A phenylalanine lying in a loop, directly after a proline, is the landmark of this site on a VOC family protein from a Saprospiraceae bacterium. Helices on either side add a mixture of charged and hydrophobic side chains. The binder is a nanobody of 125 residues, numbered sequentially along the chain rather than by an antibody convention.

Target: MHTSSYEIRVNHLEEAEKFYRFILQIKGKRQKGKRYLFKLSELEIYLSERKEGIIGNIFPEIIIAVSHLEYYYARYRALDPRLVIRGMYEIPGQFTTLDPFGNRLVWVQK

Starting nanobody: EVQLVESGGGLVQPGGSLRLSCAASGFTSSSYLGAWFRQAPGKEREGVSGIALRLGFTYYADSVKGRFTISSDNAKNTVYLQMNSLRPEDTAVYYCARSDTPSLMSLDPSLYDYWGKGTLVTVSS

Here is the predicted structure of the unmutated complex.
């Protein structure tokens, strides 16, 4: 079993770090090239600036596997419940969120 | 009926200030994004500033950064644009806009569902 690594490309890097700091409950570490790293025991999440415009307002979908799905679900609902576009009741073991930086995240139970 | 009403436009000298207001009514729930756009004669409509209303994050066109400030009073369902250090090139009709569903924090007009009728700002000697 290896540590999963994910990249989330965002159009407002500093705001995105504040947003994901709240969701992940850890401060992002600044990296070279205008990036942030969130390093958790089971996964790594990189934030980087989107270098190209959004094509047709299509949100890329990122599937993130986590051990404590309900923990992240609660963080999103505490921040703004409207960010949860598909709840845990619809498909067991997952929920779907939109971030304000152009990403659709599917959070799935490991 | 959803309505957005801008106010605060007018004639001001270069270097002056104006504060625009956008009052919203008829919404069944809070908007997600609020934004200001502008259109000068003979030019395309351009984004000025936006705010994610619940999250409080703001964003600006490069041409107005440091001079303009967007803010909101969610209790009054009103978004403001404080415009300082005004220049003749800021002359335009200013439109407020709202998105009522989660979307990208961007000044792309296609992301906004509701629009006001506009208020004229003229910066001239």
């Amino acid at each position: 079993m290896h540590t999963s690594s994910y990249e989330i490309r965002v159009n407002h890097l500093e705001e995105a770090e504040k947003f994901y700091r709240f969701i992940l409950q850890i401060k992002g570490k600044r990296q070279k090239g205008k990036r942030y790293l969130f390093k958790l025991s089971e996964l790594e999440i990189y934030l980087s600036e989107r270098k190209e415009g959004i094509i047709g307002n299509i949100f890329p979908e990122i599937i993130i596997a986590v051990s404590h799905l309900e923990y992240y679900y609660a963080r999103y609902r505490a921040l703004d419940p409207r960010l949860v576009i598909r709840g845990m009741y619809e498909i067991p073991g997952q929920f779907t969120t939109l971030d304000p930086f152009g990403n659709r995240l599917v959070w799935v139970q490991k | 009926e959803v309505q957005l009403v801008e106010s605060g436009g007018g004639l001001v000298q270069p270097g002056g200030s104006l504060r625009l207001s956008c009052a919203a009514s008829g919404f069944t729930s809070s908007s997600y994004l609020g934004a200001w756009f502008r259109q000068a004669p003979g030019k395309e409509r351009e984004g000025v500033s936006g705010i994610a209303l619940r999250l409080g994050f703001t964003y600006y066109a490069d041409s107005v950064k440091g001079r303009f400030t967007i803010s909101s009073d969610n209790a009054k369902n009103t978004v403001y644009l404080q415009m300082n250090s005004l220049r003749p090139e800021d002359t335009a009709v200013y439109y407020c806009a709202r998105s009522d569903t989660p979307s990208l924090m961007s000044l792309d007009p296609s992301l906004y569902d509701y629009w006001g009728k506009g208020t004229l700002v003229t910066v001239s000697s």

Every structure and outcome described here reflects how a predictive model sees the interface, and none is a laboratory measurement.

At the outset, the target's Phe101 is met by the nanobody's Phe57 in CDR2 and by Leu104 and Met105 in CDR3. Also in CDR2, Leu55 rests on the target's Leu79 and Pro100, Tyr59 lies against its His12, and Arg54 forms a salt bridge with its Asp80. From CDR1, Tyr32 touches the target's Leu83, and the backbone of Ser30 hydrogen-bonds to its Arg82. Each candidate carries one nanobody substitution and is compared with the incumbent, the best design so far.

F57V, in CDR2, is predicted to diminish binding sharply. The original ring spans the target's Glu15, Lys18, Phe19 and Phe101, whereas with valine the nanobody finds no reliable placement. Valine is hydrophobic, but it is short and branches close to the backbone, so it probably cannot reach across this patch.

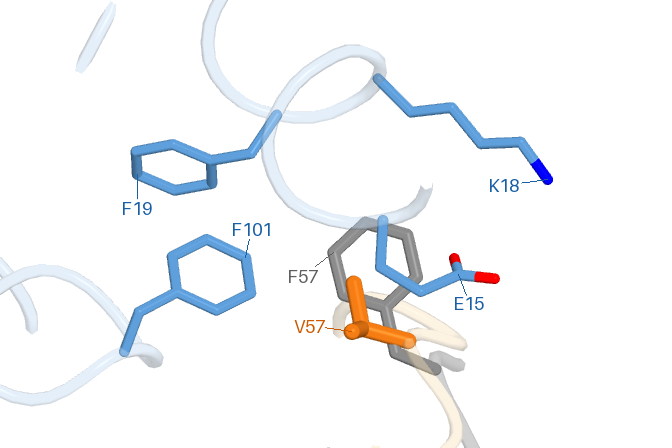
F57V beside target Glu15, Lys18, Phe19 and Phe101, with the old side chain in gray, the new one in orange and target residues in blue. These views use one predicted model apiece and draw its polar contacts as dashes; some don't hold up in repeat predictions, and the text doesn't count them.

M105L, in CDR3, is predicted to be very harmful. Methionine lies against the target's His12, Pro100 and Phe101, while its backbone hydrogen-bonds to Asn11, His12 and Pro100. The leucine candidate yields no convincing complex. A branched side chain may fit poorly where a slender one sits, displacing the backbone that makes those bonds.

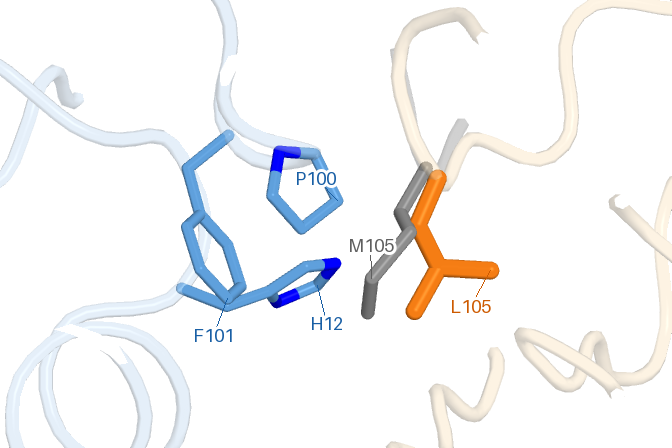
M105L with target His12, Pro100 and Phe101.

For L55R, in CDR2, the prediction is a steep loss of binding. Leucine covers the target's nonpolar Leu79 and Pro100, and with arginine the docking becomes uncertain. Burying a long, charged side chain there is likely to be costly, even with the target's acidic Asp80 nearby.

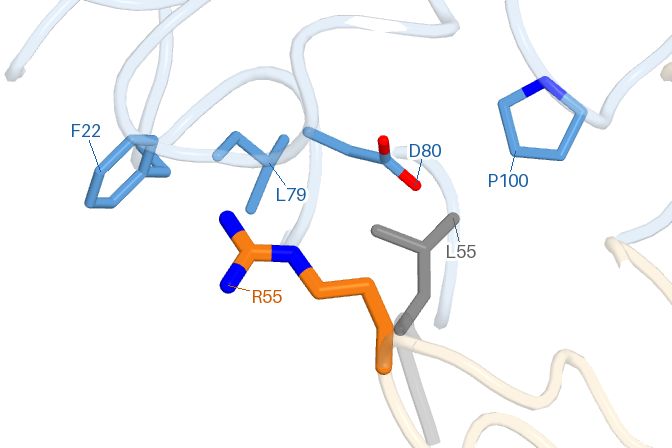
L55R laid onto the earlier design's pose, with target Phe22, Leu79, Asp80 and Pro100.

F57H is predicted to do serious harm. Histidine keeps a flat ring in the place that faces the target's Glu15, Lys18, Phe19 and Phe101, yet no dependable arrangement emerges. Its polar nitrogens presumably suit the phenylalanines poorly, which suggests that a ring alone is not enough.

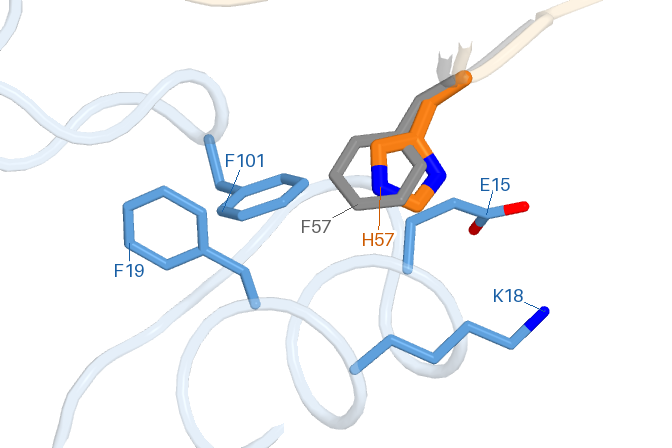
F57H laid onto the earlier design's pose, with target Glu15, Lys18, Phe19 and Phe101.

L55K is predicted to weaken binding greatly. Leucine's fit against the target's Leu79 and Pro100 gives way to an unsettled complex. Lysine has a hydrocarbon stem, but its charged tip needs water or a polar partner, and this spot probably offers too little of either.

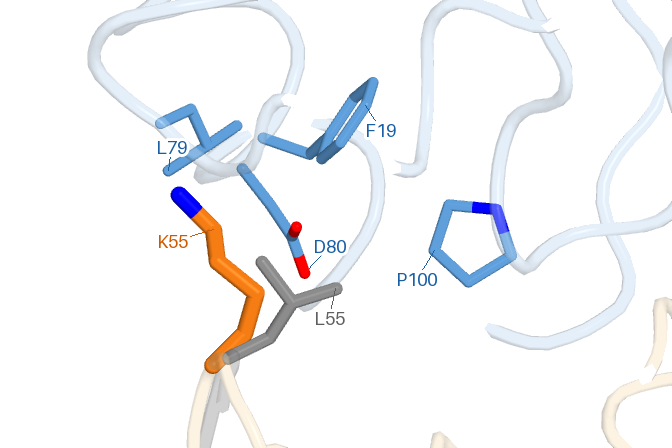
L55K laid onto the earlier design's pose, with target Phe19, Leu79, Asp80 and Pro100.

D100E, in CDR3, is predicted to boost binding, and this candidate becomes the incumbent. The nanobody's aspartate has no consistent contact with the target, and glutamate only grazes Arg82. An extra methylene could bring the negative charge nearer that arginine, but so faint a contact does not really explain the gain.

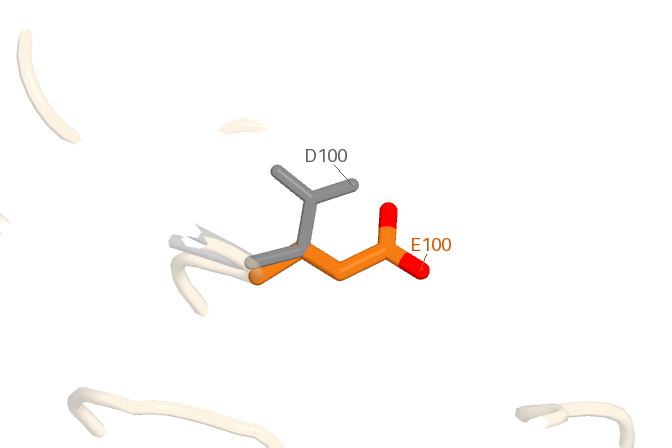
D100E, with no target residue close enough to be drawn.

With L55V, predicted binding falls drastically. The charge is unchanged, yet the nanobody again lacks a trustworthy position on the target. Valine is one carbon smaller than leucine and may stop short of the target's Leu79 and Pro100, so hydrophobic character seems insufficient without reach.

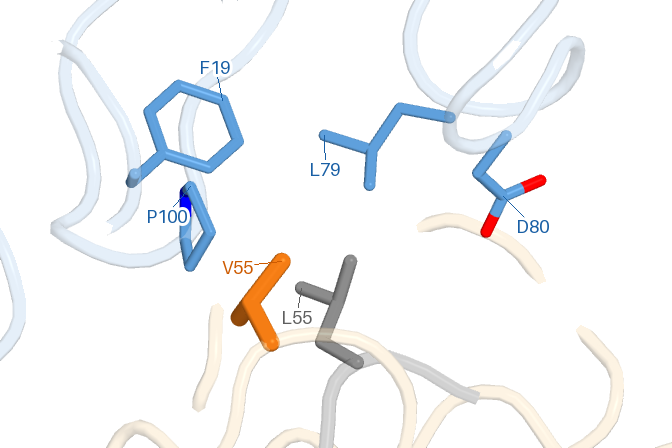
L55V with target Phe19, Leu79, Asp80 and Pro100.

R54Q, in CDR2, is predicted to be harmless but no improvement, and the incumbent stays. Arginine here leans on the target's Asp80 and hydrogen-bonds to the backbone of Leu79. Glutamine keeps the Asp80 contact while giving up that bond and the positive charge, so neither appears essential.

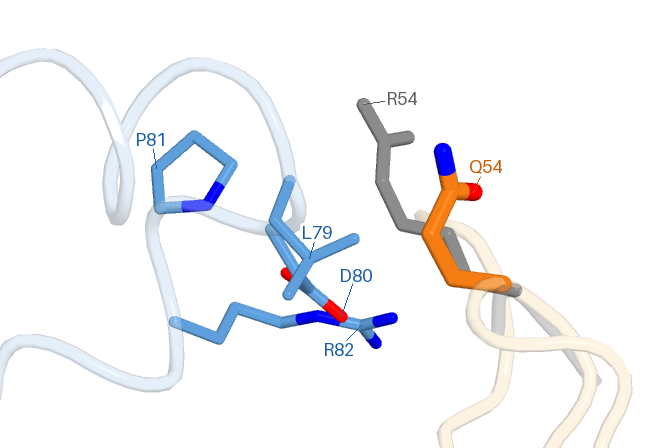
R54Q with target Leu79, Asp80, Pro81 and Arg82.

L55F is predicted to be strongly harmful. The ring retains leucine's contacts with the target's Leu79 and Pro100 and also reaches Phe19, so the contacts alone do not account for the loss. A rigid, larger side chain may simply be the wrong shape. Together with the charged and smaller replacements, this suggests a space closely matched to leucine.

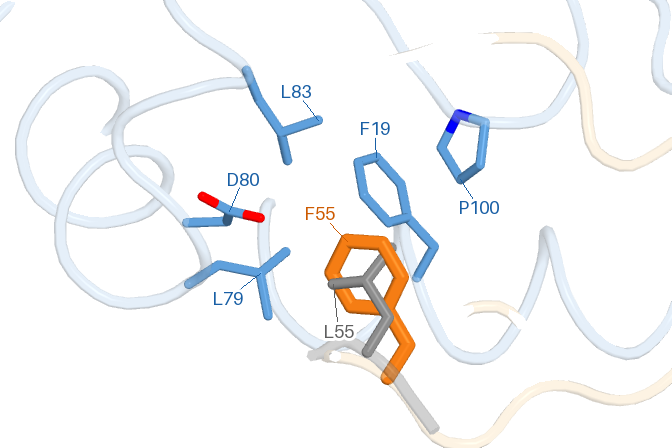
L55F with target Phe19, Leu79, Asp80, Leu83 and Pro100.

L104Y, in CDR3, is predicted to diminish binding. In the incumbent, leucine touches the target's Phe101, and tyrosine extends this to Ile54, Phe59 and Gly102. Elsewhere, the nanobody's Met105 gains the target's Glu15, while its Phe57 loses Phe101. The bulky ring may nudge the surrounding loops out of their preferred fit, a reminder that wider contact need not be better contact.

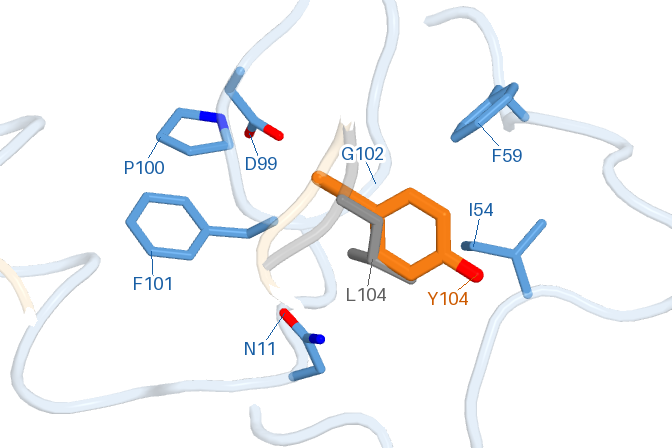
L104Y with target Asn11, Ile54, Phe59, Phe101 and Gly102 among its neighbors.

Y32L, in CDR1, is predicted to reduce binding severely. Tyrosine rests on the target's Leu83, whereas leucine meets Arg82 instead. The nanobody's Pro102 loses its contact with Arg82, and its Arg54 leaves the target's Asp80 and ends up near the like charge of Arg82. The tyrosine therefore seems to help organize this whole edge of the interface.

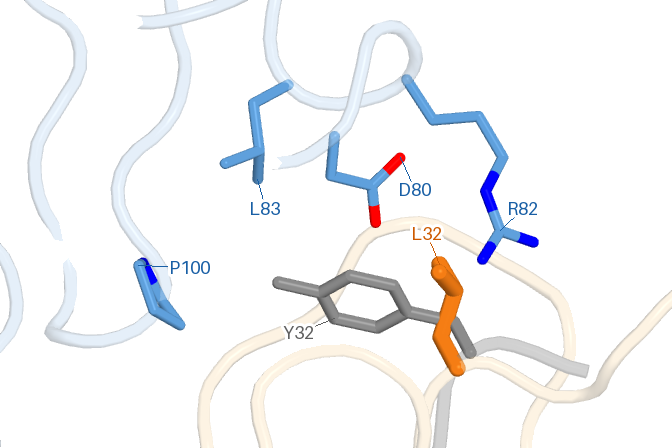
Y32L with target Asp80, Arg82, Leu83 and Pro100.

L104I is predicted to be helpful, and it joins D100E in a new incumbent. Isoleucine keeps leucine's contact with the target's Phe101 and adds Asn11 and Gly102. Moving the branch toward the backbone probably fits this loop more snugly without tyrosine's bulk. The nanobody's Phe57 loses Phe101 here too, so that loss by itself is unlikely to explain the tyrosine result.

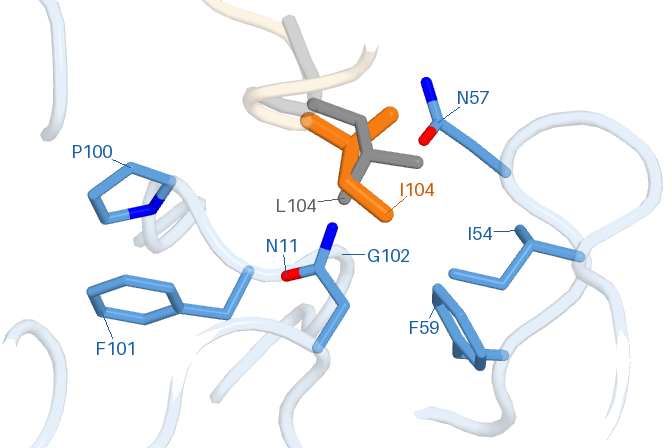
L104I with target Asn11, Pro100, Phe101 and Gly102 among its neighbors.

M105F brings a large drop in predicted binding. Methionine's packing on the target's His12, Pro100 and Phe101, with its accompanying backbone bonds, is replaced by no well-defined complex. A stiff ring probably cannot follow the path that the flexible chain takes among these residues.

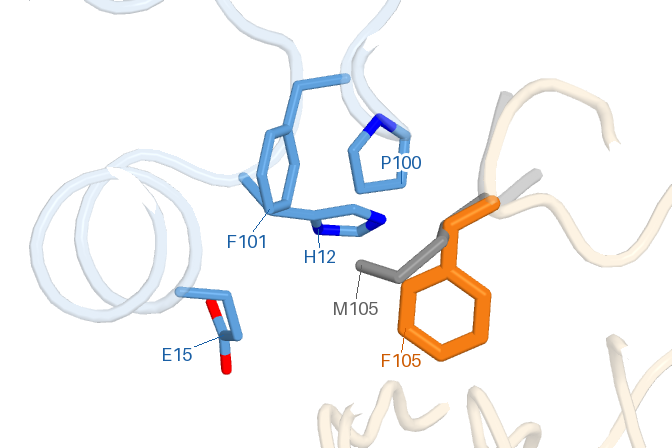
M105F with target His12, Glu15, Pro100 and Phe101.

Y32M is predicted to be harmful, though not drastically. Like leucine, methionine exchanges the target's Leu83 for Arg82. The nanobody's Phe57 regains the target's Phe101, but Leu55 slips off Pro100 and Pro102 comes away from Arg82. A flexible chain appears to be an incomplete stand-in for tyrosine's broad ring.

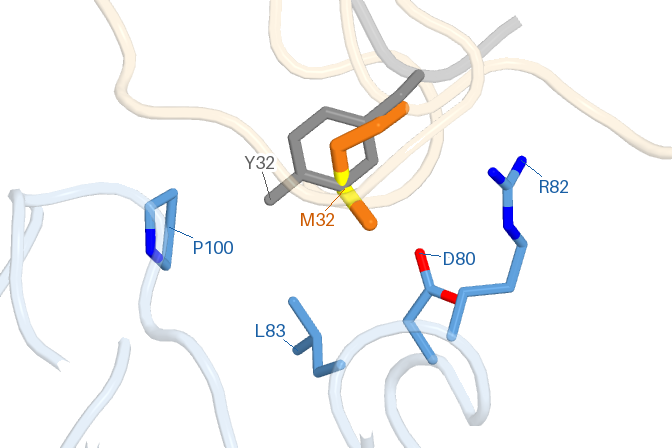
Y32M with target Asp80, Arg82, Leu83 and Pro100.

M105Y is predicted to cut binding heavily. No credible docking is found to replace methionine's hold on the target's His12, Pro100 and Phe101. Tyrosine offers a hydroxyl but shares phenylalanine's bulk. With leucine also disfavored, the likeliest requirement is a narrow, unbranched side chain.

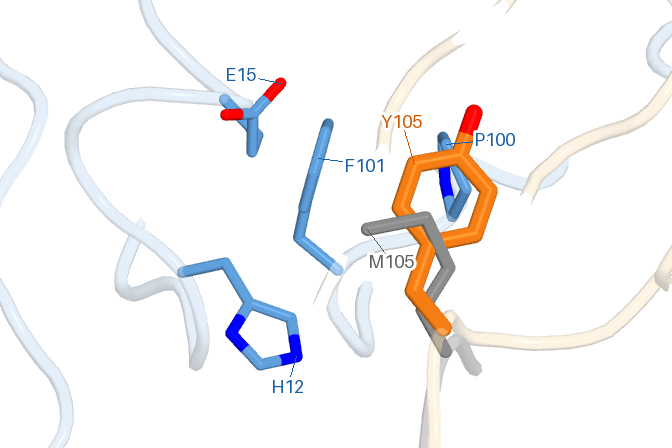
M105Y with target His12, Glu15, Pro100 and Phe101.

Y59Q, in CDR2, is predicted to be highly damaging to binding. Tyrosine lies against the target's His12, and the glutamine candidate cannot be placed with confidence. An amide can make hydrogen bonds but offers much less flat surface, so ring-against-ring packing may be what matters here.

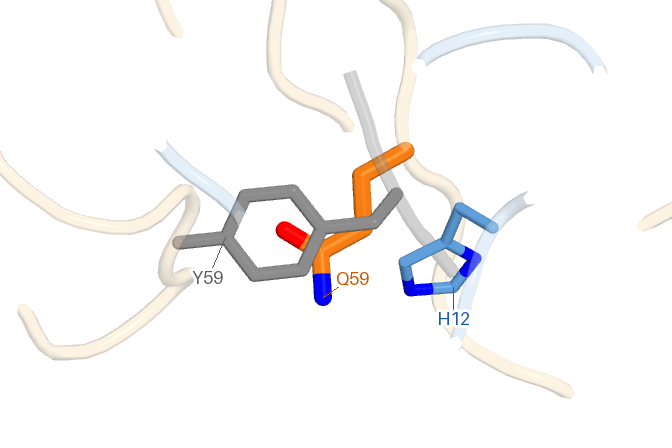
Y59Q with target His12.

F57L is predicted to boost binding, and it is carried forward with D100E/L104I. Leucine preserves the ring's contacts with the target's Glu15, Lys18 and Phe19, and new ones appear around it. The nanobody's Leu55 reaches Phe19, its Met105 meets Glu15, and the backbone of its Thr58 hydrogen-bonds to Glu15. Longer than valine, less polar than histidine and smaller than phenylalanine, leucine plausibly lets CDR2 settle closer to this helix.

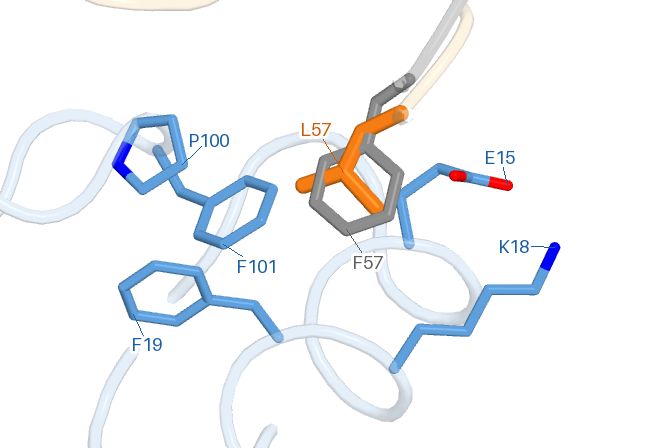
F57L with target Glu15, Lys18, Phe19, Pro100 and Phe101.

Y32G is predicted to diminish binding substantially. In this incumbent, tyrosine touches both Arg82 and Leu83 of the target, and glycine holds neither. CDR1 finds other contacts, with Ser29 hydrogen-bonding to Arg82 and Ser31 bonding to Asp80 and touching Arg82. However, Ser30 loses its backbone bond to Arg82, and the nanobody's Ile104 loses Asn11. The new polar contacts apparently cannot make up for the missing ring.

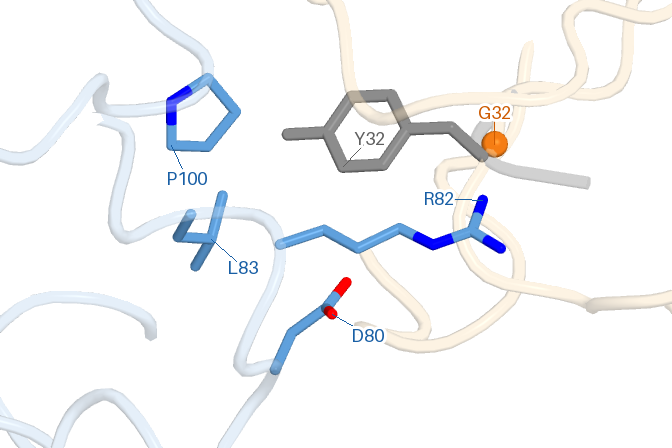
Y32G with target Asp80, Arg82, Leu83 and Pro100.

R54K is predicted to leave binding essentially unchanged, so arginine is retained. Lysine rests against the target's Asp80 just as arginine does. Since neutral glutamine is also tolerated, this position seems to accept a long polar side chain with or without a charge.

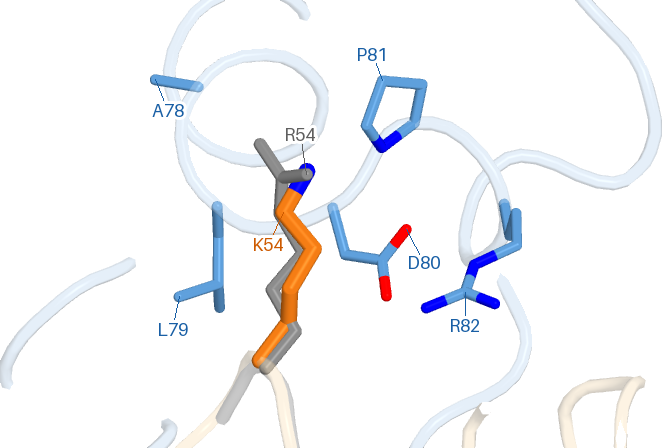
R54K with target Ala78, Leu79, Asp80, Pro81 and Arg82.

The best design overall is F57L/D100E/L104I. Its interface is modelled with confidence, and it is predicted to bind far better than the starting nanobody.

Final nanobody: EVQLVESGGGLVQPGGSLRLSCAASGFTSSSYLGAWFRQAPGKEREGVSGIALRLGLTYYADSVKGRFTISSDNAKNTVYLQMNSLRPEDTAVYYCARSETPSIMSLDPSLYDYWGKGTLVTVSS

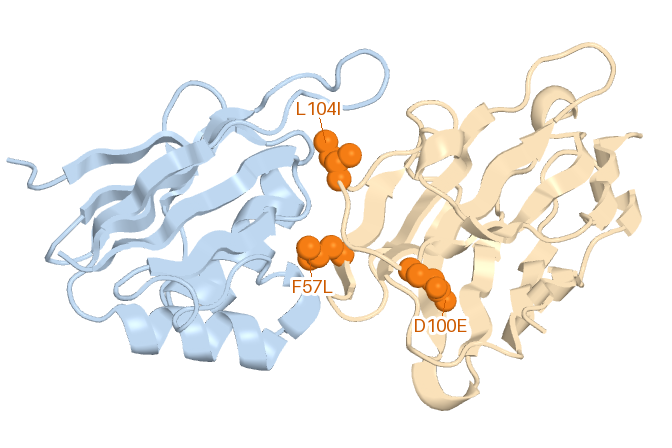
The whole final complex, with the target in pale blue, the nanobody in pale orange and the side chains that differ from the start as orange spheres.

For this target, the predictions favor closely fitted aliphatic side chains at the center of the interface. Binder position 55 prefers leucine against the target's Phe19, Leu79 and Pro100, and position 57 prefers leucine against Glu15, Lys18 and Phe19. Position 104 does best with isoleucine beside the target's Asn11, Phe101 and Gly102. Position 105 favors methionine, whose side chain fits among His12, Glu15, Pro100 and Phe101 while its backbone bonds to Asn11, His12 and Pro100.

Around this center, the predictions favor tyrosine at binder position 32, against the target's Arg82 and Leu83, and at position 59, against His12. Glutamate is preferred to aspartate at binder position 100 for reasons that remain unclear, and position 54 accepts arginine, lysine or glutamine. They argue against positive charge or a ring at 55, valine at 55 or 57, histidine at 57, tyrosine at 104, branching or rings at 105, and the loss of either tyrosine ring at 32 or 59.